The target is the riboflavin biosynthesis protein RibD: MAASLDGFIASESGDLSWLNNSMGKNEDYGFESTERRTGAYIMGANTFREVSKMGGGSKVPTYVVTHDQTLATKGRTELFSGDLRELVTRIKESIPQDKDICLFGGGGLVTEFVELGLIDELGLSIIPVVLGGGVPFFGRVSQWTTLELLECRHYPSGIVLLNYRLENKGKAPDGG

The starting design is a 64-residue minibinder: MLNDRKKDIFAQLLKIFARMFGEDPALETDEGARKYVEENGDQEGFNRIVSIMSKMAIGIRIRN

The predicted pose of the binder on its target:
């Protein structure tokens, strides 16, 4: 997921020039590894609409979290509304044990999964820009958590790829 | 108009997108993706593919 150095995934205007102008050619920000590791996708309705405009069906099971049952789907895509914990359990039972679930989410969906303790690994591409405001990567979380660094890479563009494991979902510091 | 740098980036992202979601095997190659971008690519499409791919987040825990 791409974010500014100061933790925003979108500018206040919604303009993408900060991101579009920062990417480098021949730089893979973990996309190929993620594609190989993925047994299912989860995304929101807005992301699904944009994916649909680019065409195609999904090559693995894809779940669209929405209450809008009028969205047209094809192939291995399914609309979902309900308990996200039950969704994750169902997906894990239906995909190979050596495959991951990849979340395509804006900050709201990511924050919701974090609050439910459903995220095991977090990949972040830090864009060498200070936005000064906009849509934050994380919304409010109820308590802080610790991370284990799995991978850190930098690119000629100045982009830094960070992969973390979320270690301590139920392990808050005693007495704060 | 997209410049050559943006066309290269668009084609790179489109190739990966096509491997994830596409139905056209030609787009899963550098040559096919670049040809598509040369013939059909515009700023709106570039903004869209960048927006989609920038939202790729994390694997959910797999129980063993």
């Amino acid at each position: 997921m791409a974010a500014s150095l100061d933790g925003f995934i979108a500018s206040e205007s919604g303009d993408l020039s900060w991101l579009n102008n920062s990417m480098g050619k021949n730089e893979d920000y973990g996309f190929e590894s993620t594609e190989r590791r993925t047994g299912a996708y989860i995304m929101g309705a807005n992301t699904f609409r944009e994916v649909s405009k680019m065409g195609g069906g999904s090559k693995v099971p894809t779940y669209v979290v929405t209450h809008d049952q009028t969205l047209a789907t094809k192939g291995r895509t399914e609309l979902f509304s309900g308990d996200l914990r039950e969704l994750v359990t169902r997906i894990k039972e239906s995909i190979p044990q050596d495959k991951d679930i990849c979340l395509f989410g804006g900050g709201g969906l990511v924050t919701e999964f974090v609050e439910l303790g459903l995220i095991d690994e977090l990949g972040l591409s830090i864009i060498p820009v200070v936005l000064g405001g906009g849509v934050p990567f994380f919304g409010r979380v109820s308590q802080w958590t610790t991370l284990e660094l799995l991978e850190c890479r930098h690119y000629p563009s100045g982009i830094v790829l960070l992969n973390y494991r979320l270690e301590n979902k139920g392990k808050a510091p005693d007495g704060g | 108009m997209l410049n050559d740098r943006k066309k290269d980036i668009f084609a790179q992202l489109l190739k990966i997108f096509a491997r994830m979601f596409g139905e056209d095997p030609a787009l899963e190659t550098d040559e096919g993706a670049r040809k598509y971008v040369e013939e059909n690519g515009d700023q709106e499409g570039f903004n869209r593919i960048v927006s989609i791919m920038s939202k790729m987040a994390i694997g959910i825990r797999i129980r063993n």

The binder's first and third helices lie against a hydrophobic surface that includes target M23, F31, V51, M54 and F104, bordered by the charged K25, D28, E35, E50 and K53. Its closing loop and strand reach the target strands around I101, L103 and L122. All structures here are computer models, and every binding outcome is predicted from them rather than measured.

Binder R5, in the first helix, hydrogen-bonds to the backbone of target N21 and M23, and binder N47, in the third, to target N20. Does R5L/N47F bind more tightly or more loosely than the start?

Result: Neither; it is predicted to bind about as well, so the start remains the running best. Leucine rests on target K25 and phenylalanine on target N20, perhaps making up in packing for the lost hydrogen bonds.

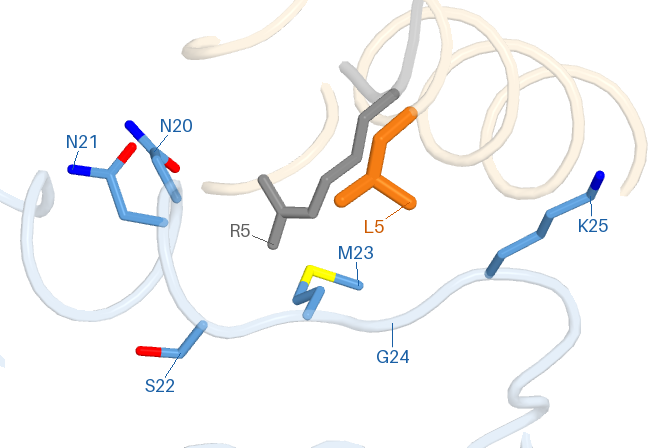
R5L, with the old side chain gray, the new one orange and target N20 through K25 blue. In every panel, a dashed line is a polar contact in that particular model; some don't hold up in repeat predictions, and the text doesn't count them.

Binder M20 touches target E35 and Y41, while binder M56 touches target F31, T34 and F104. What does M20H/M56W do to the strength of the complex?

Result: Nothing notable, by prediction. Both new rings hydrogen-bond to target Y41, but the cost of burying polar groups may cancel the benefit.

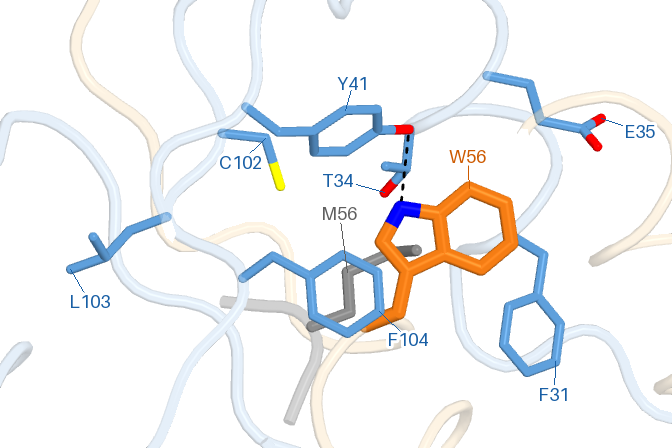
M56W among target F31, T34, E35, Y41 and F104.

Binder Q12 hydrogen-bonds to the backbone of target N26; the binder's loop residue I58 pairs its backbone with target L103 and touches L122 and G123. Does Q12A/I58M weaken or strengthen the grip?

Result: Neither; the modelled grip is essentially unchanged. Alanine makes no lasting contact, and methionine trades the backbone pairing for packing that includes target M1, Y29 and L161.

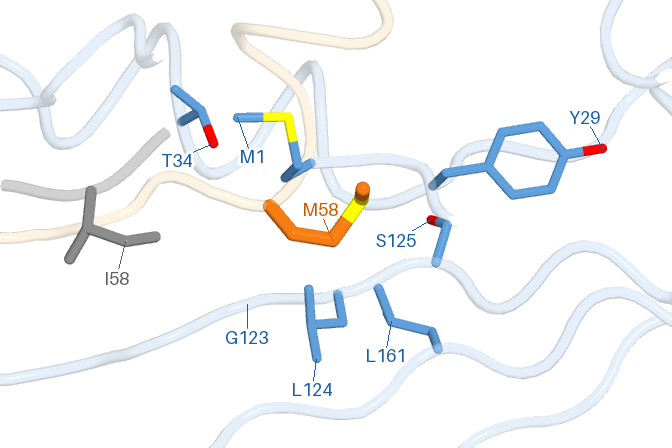
I58M near target M1, Y29 and L161, with the old binder overlaid on the new pose.

In a binder loop, E23 contacts target G56 and G57, and E28 forms a salt bridge with target K59. What is your call on E23S/E28W: keep, cut, or indifferent?

Result: Indifferent; predicted binding is flat. Serine only grazes the target and tryptophan finds no stable partner, suggesting that these glutamates contribute little.

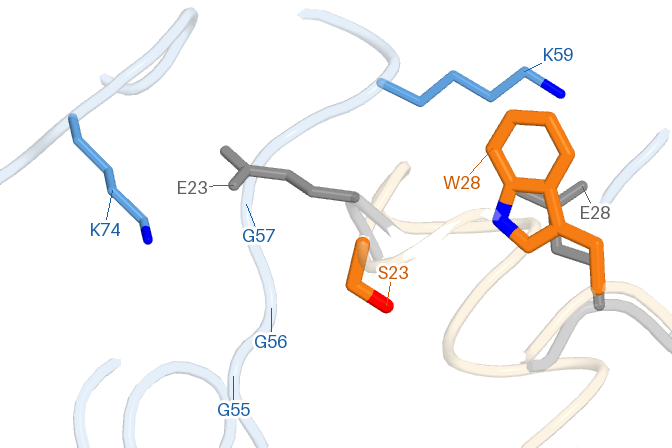
E23S/E28W with target G55 through G57, K59 and K74.

Binder I16 rests on target F31. Binder R48 lies against target E50, K53 and M54, salt-bridging to the glutamate but close to the lysine's like charge. Does I16F/R48L bind more tightly or more loosely than the running best?

Result: More tightly, by prediction, and both mutations carry forward. Phenylalanine spreads across target D28, F31 and E32, while leucine keeps the arginine's packing partners without its charge. Broader packing or relieved repulsion could be responsible; this variant cannot separate them.

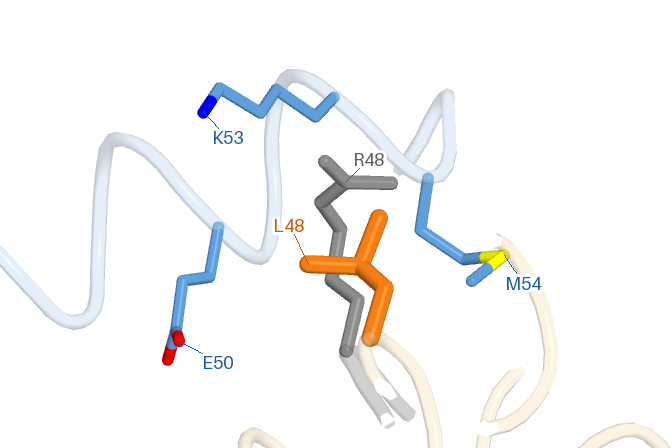
R48L beside target E50, K53 and M54.

Binder Q12 now hydrogen-bonds to the backbone of target N26 and E27, and binder M20 touches target F31, T34 and E35. What does Q12Y/M20V do to the complex?

Result: Its computed strength hardly changes. Tyrosine hydrogen-bonds to target D28 and meets F31, while valine moves to target Y41 and V60, apparently an even exchange.

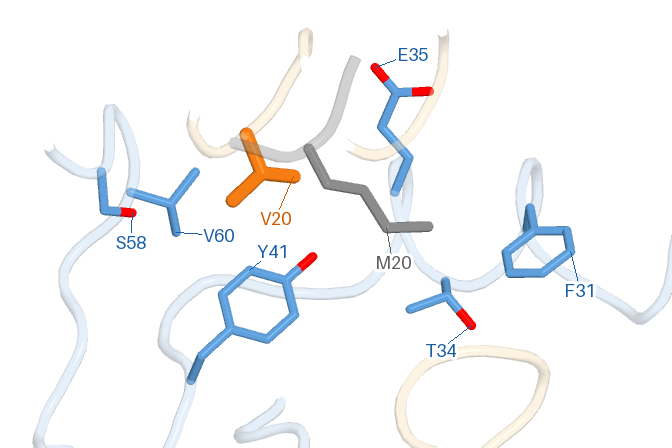
M20V with target F31, T34, E35, Y41 and V60.

With binder M20 still on that target helix and binder E23 now salt-bridged to target K74, does M20L/E23Y weaken or strengthen the grip?

Result: Neither, in the prediction. Leucine retains target T34 and E35, and tyrosine's contacts with target M54 and G56 may offset the lost salt bridge.

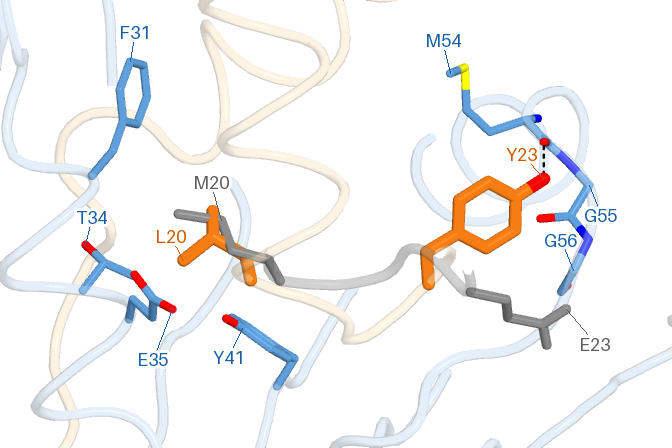
M20L/E23Y near target T34, E35, Y41, M54 and G56.

Early in the binder's first helix, D8 salt-bridges to target K25 and I9 lies along target M23 through K25. Is D8M/I9L a keep, a cut, or indifferent?

Result: Indifferent; modelled binding stays level. Methionine packs against target K25 and leucine retains only target M23, so the charge pair seems replaceable.

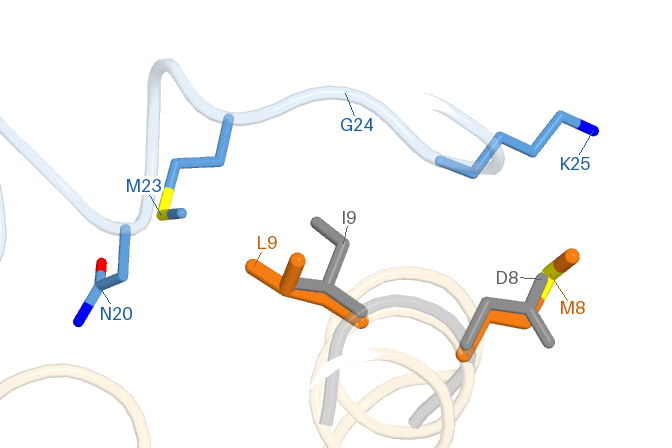
D8M/I9L beside target N20, M23, G24 and K25.

Binder R5 hydrogen-bonds to the backbone of target M23, and binder E23 pairs with target K74. Does R5E/E23D bind more tightly or more loosely?

Result: It is expected to bind about as well. The new glutamate lies against target K25 and the shorter aspartate loses steady contact, so neither original interaction appears essential.

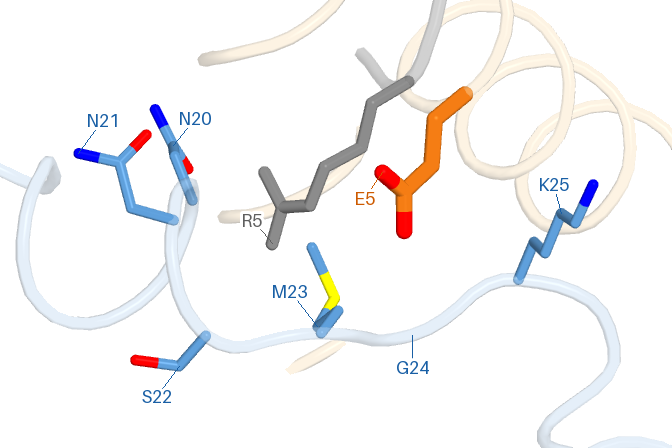
R5E alongside target N20 through K25.

Binder L14 only brushes target M54. In the binder's strand, I60 pairs its backbone with target L103 and nestles among L103, V110, I119 and L122. What does L14Y/I60V do to the complex's strength?

Result: Nothing notable is predicted. Tyrosine settles on target M54, while valine loses target V110 but preserves the backbone pairing, which may matter more.

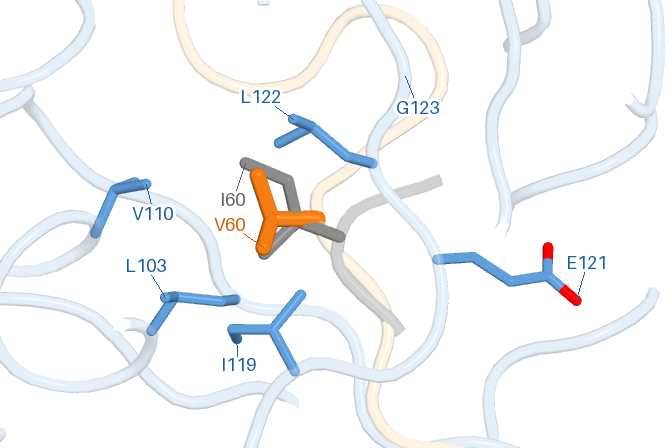
I60V among target L103, V110, I119 and L122.

Binder Q12 still hydrogen-bonds to the backbone of target N26 and E27, while binder I58 touches target G123 and L161. Does Q12F/I58N weaken or strengthen the grip?

Result: It strengthens the predicted grip and becomes the running best. Phenylalanine lies along target N26 through D28. Asparagine hydrogen-bonds to target N163 and the backbone of L124 and L162, while its own backbone bonds to target M1 and Y29. A small amide plausibly satisfies polar groups that isoleucine and methionine cannot, though the ring at binder position 12 may share the credit.

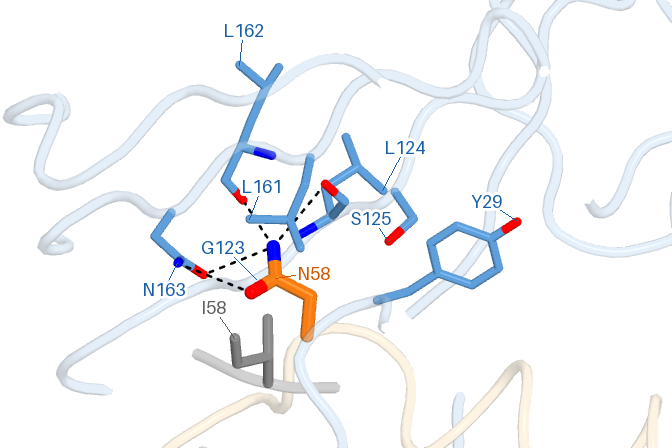
I58N with target Y29, L124, L162 and N163.

Binder R19 leans on target E35, and its neighbor M20 on target F31, T34 and E35. What is your call on R19K/M20Q: keep, cut, or indifferent?

Result: Indifferent; computed binding is flat. Lysine salt-bridges to target E35 and glutamine hydrogen-bonds to target Y41. As with histidine at binder position 20, bonding to that tyrosine brings no evident gain.

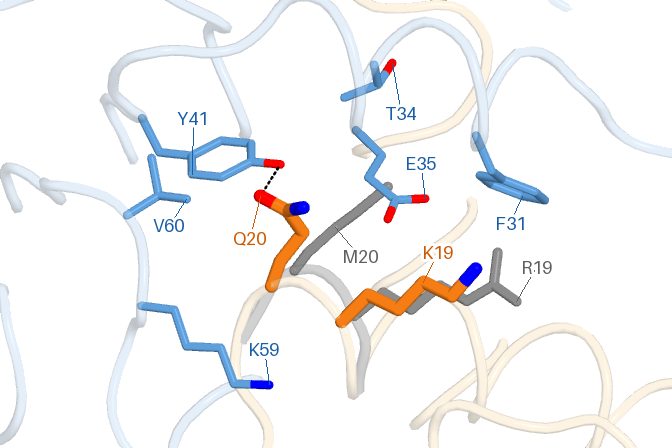
R19K/M20Q near target E35, Y41 and K59.

Binder R5 bonds to the backbone of target M23; the binder's strand residue I62 sits among target V88, I101, F113, L118 and I119. Does R5L/I62V bind more tightly or more loosely?

Result: Neither, according to the prediction. Leucine meets target K25. Valine keeps target I101 and F113 and the backbone bond to I101, which seems sufficient.

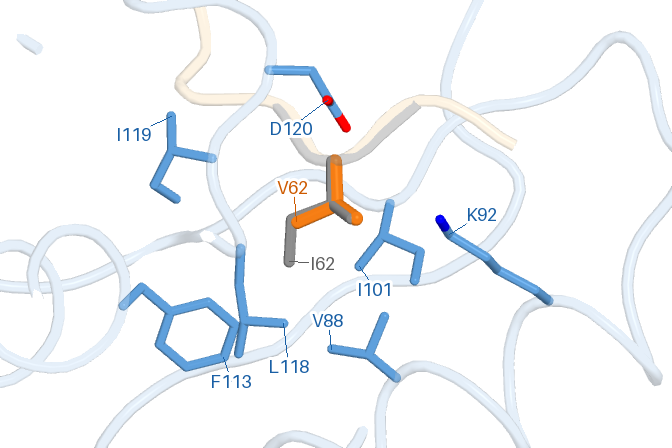
I62V among target V88, I101, F113, L118 and I119.

Binder F16 covers target F31 and E32, and binder L48 touches target E50, K53 and M54. What does F16D/L48F do to the strength of the complex?

Result: It is predicted to weaken it greatly, and both mutations are dropped. Aspartate still touches target F31 but puts a negative charge near target D28, and binder M20 loses target F31 and T34. The new phenylalanine keeps leucine's partners. An acid on this hydrophobic, acid-rimmed patch is the likelier cause, although extra bulk at binder position 48 cannot be excluded.

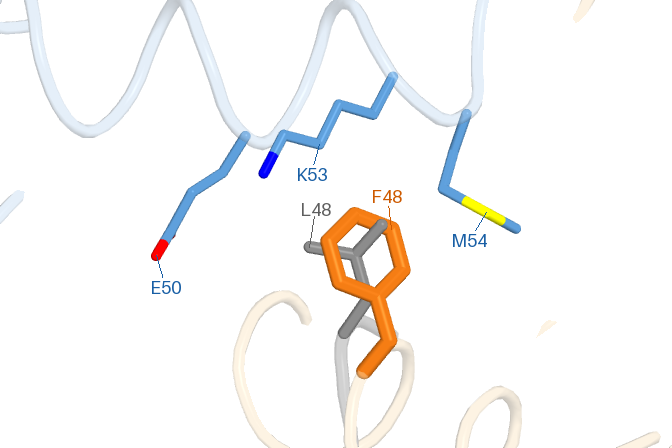
L48F beside target E50, K53 and M54.

Binder R5 retains its bond to target M23, and binder I60 contacts target L103, V110, I119, L122 and F137. Does R5L/I60A weaken or strengthen the grip?

Result: Neither; the computed grip holds steady. Leucine again finds target K25. Alanine gives up target L122 and F137 but, like valine, keeps the backbone bond to L103, suggesting that pairing outweighs side-chain size here.

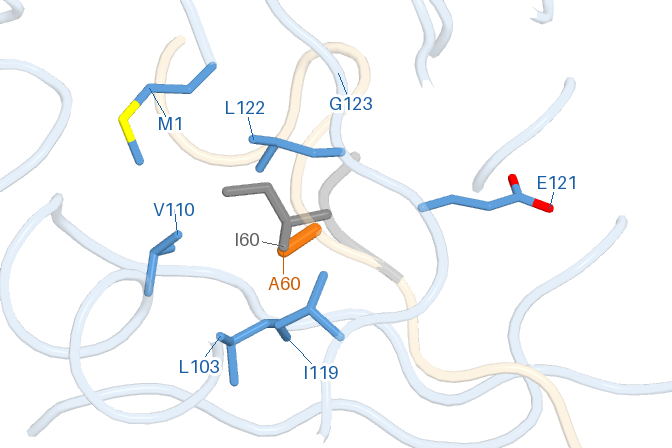
I60A among target L103, V110, I119 and L122.

Binder F16 rests on target F31 and E32; the binder's loop residue A57 touches target F31 and pairs its backbone with target M1. Is F16H/A57M a keep, a cut, or indifferent?

Result: Keep; predicted binding improves, giving a new running best. Histidine stays on target F31 and hydrogen-bonds to E35. Methionine reaches among target A2, L19, M23, Y29 and F31 and adds backbone bonding to S125. It probably fills space that alanine left open, while histidine suits the acidic rim, but neither effect is isolated.

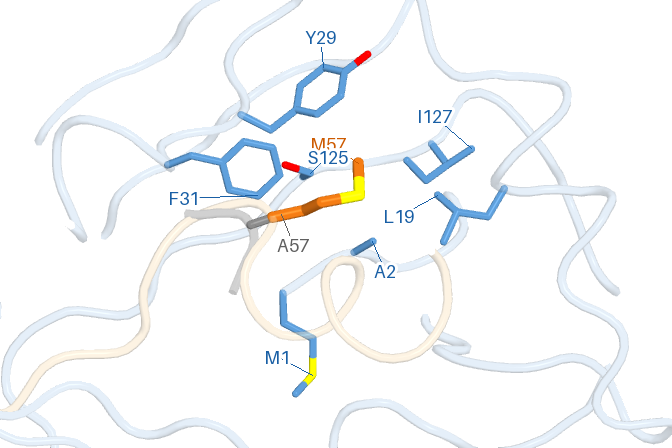
A57M among target M1, A2, L19, Y29, F31 and S125.

In the binder's third helix, G45 grazes target M54, and K55 touches target T47 and F104 while salt-bridging to target E50. Does G45A/K55L bind more tightly or more loosely than the running best?

Result: Neither; modelled binding is about the same, so the running best stands. Alanine still scarcely reaches target M54. Leucine loses the salt bridge but adds packing against target M1 and G105, perhaps in compensation.

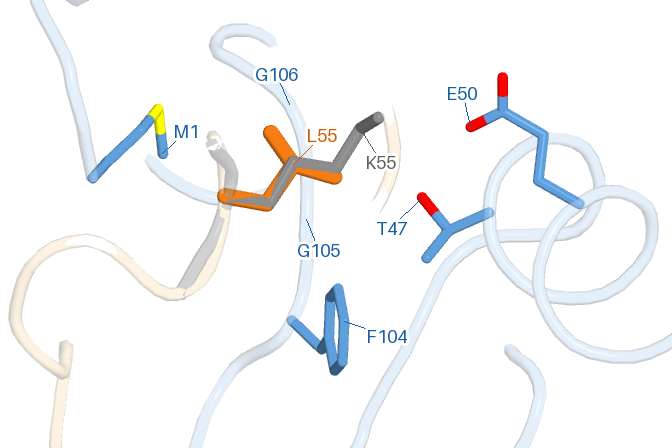
K55L near target M1, T47, E50, F104 and G105.

The best design overall carries Q12F/I16H/R48L/A57M/I58N and is predicted to bind far better than the start, with a confidently modelled interface: MLNDRKKDIFAFLLKHFARMFGEDPALETDEGARKYVEENGDQEGFNLIVSIMSKMMNGIRIRN

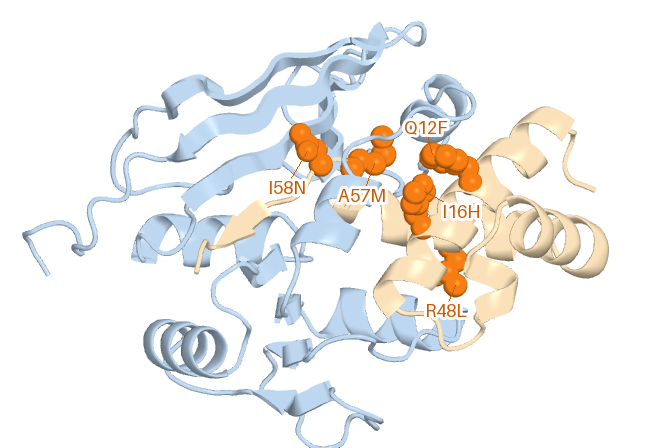
The final complex, with the target pale blue, the binder pale orange and side chains that differ from the start as orange spheres.

What, then, does RibD want from a binder? The predictions favor hydrophobic helical faces, with binder L13, F17, F21, I52 and M56 covering target F31, V51, M54 and F104, though of these only M56 is varied here. Around them, they favor phenylalanine at binder position 12, a ring such as histidine or phenylalanine at 16, and leucine at 48 beside target K53. In the binder's closing loop, they favor a long hydrophobic side chain at 57 and a small hydrogen-bonding amide at 58. Each preference comes from a paired mutation, so individual shares remain uncertain.

Binder positions 60 and 62 pair their backbones with the target strand and tolerate smaller hydrophobic side chains, while the changes tried at 5, 8, 20, 23 and 28 bring no predicted gain. The combination to avoid is aspartate at binder position 16 with phenylalanine at 48, most plausibly because it sets a negative charge beside target D28 and F31.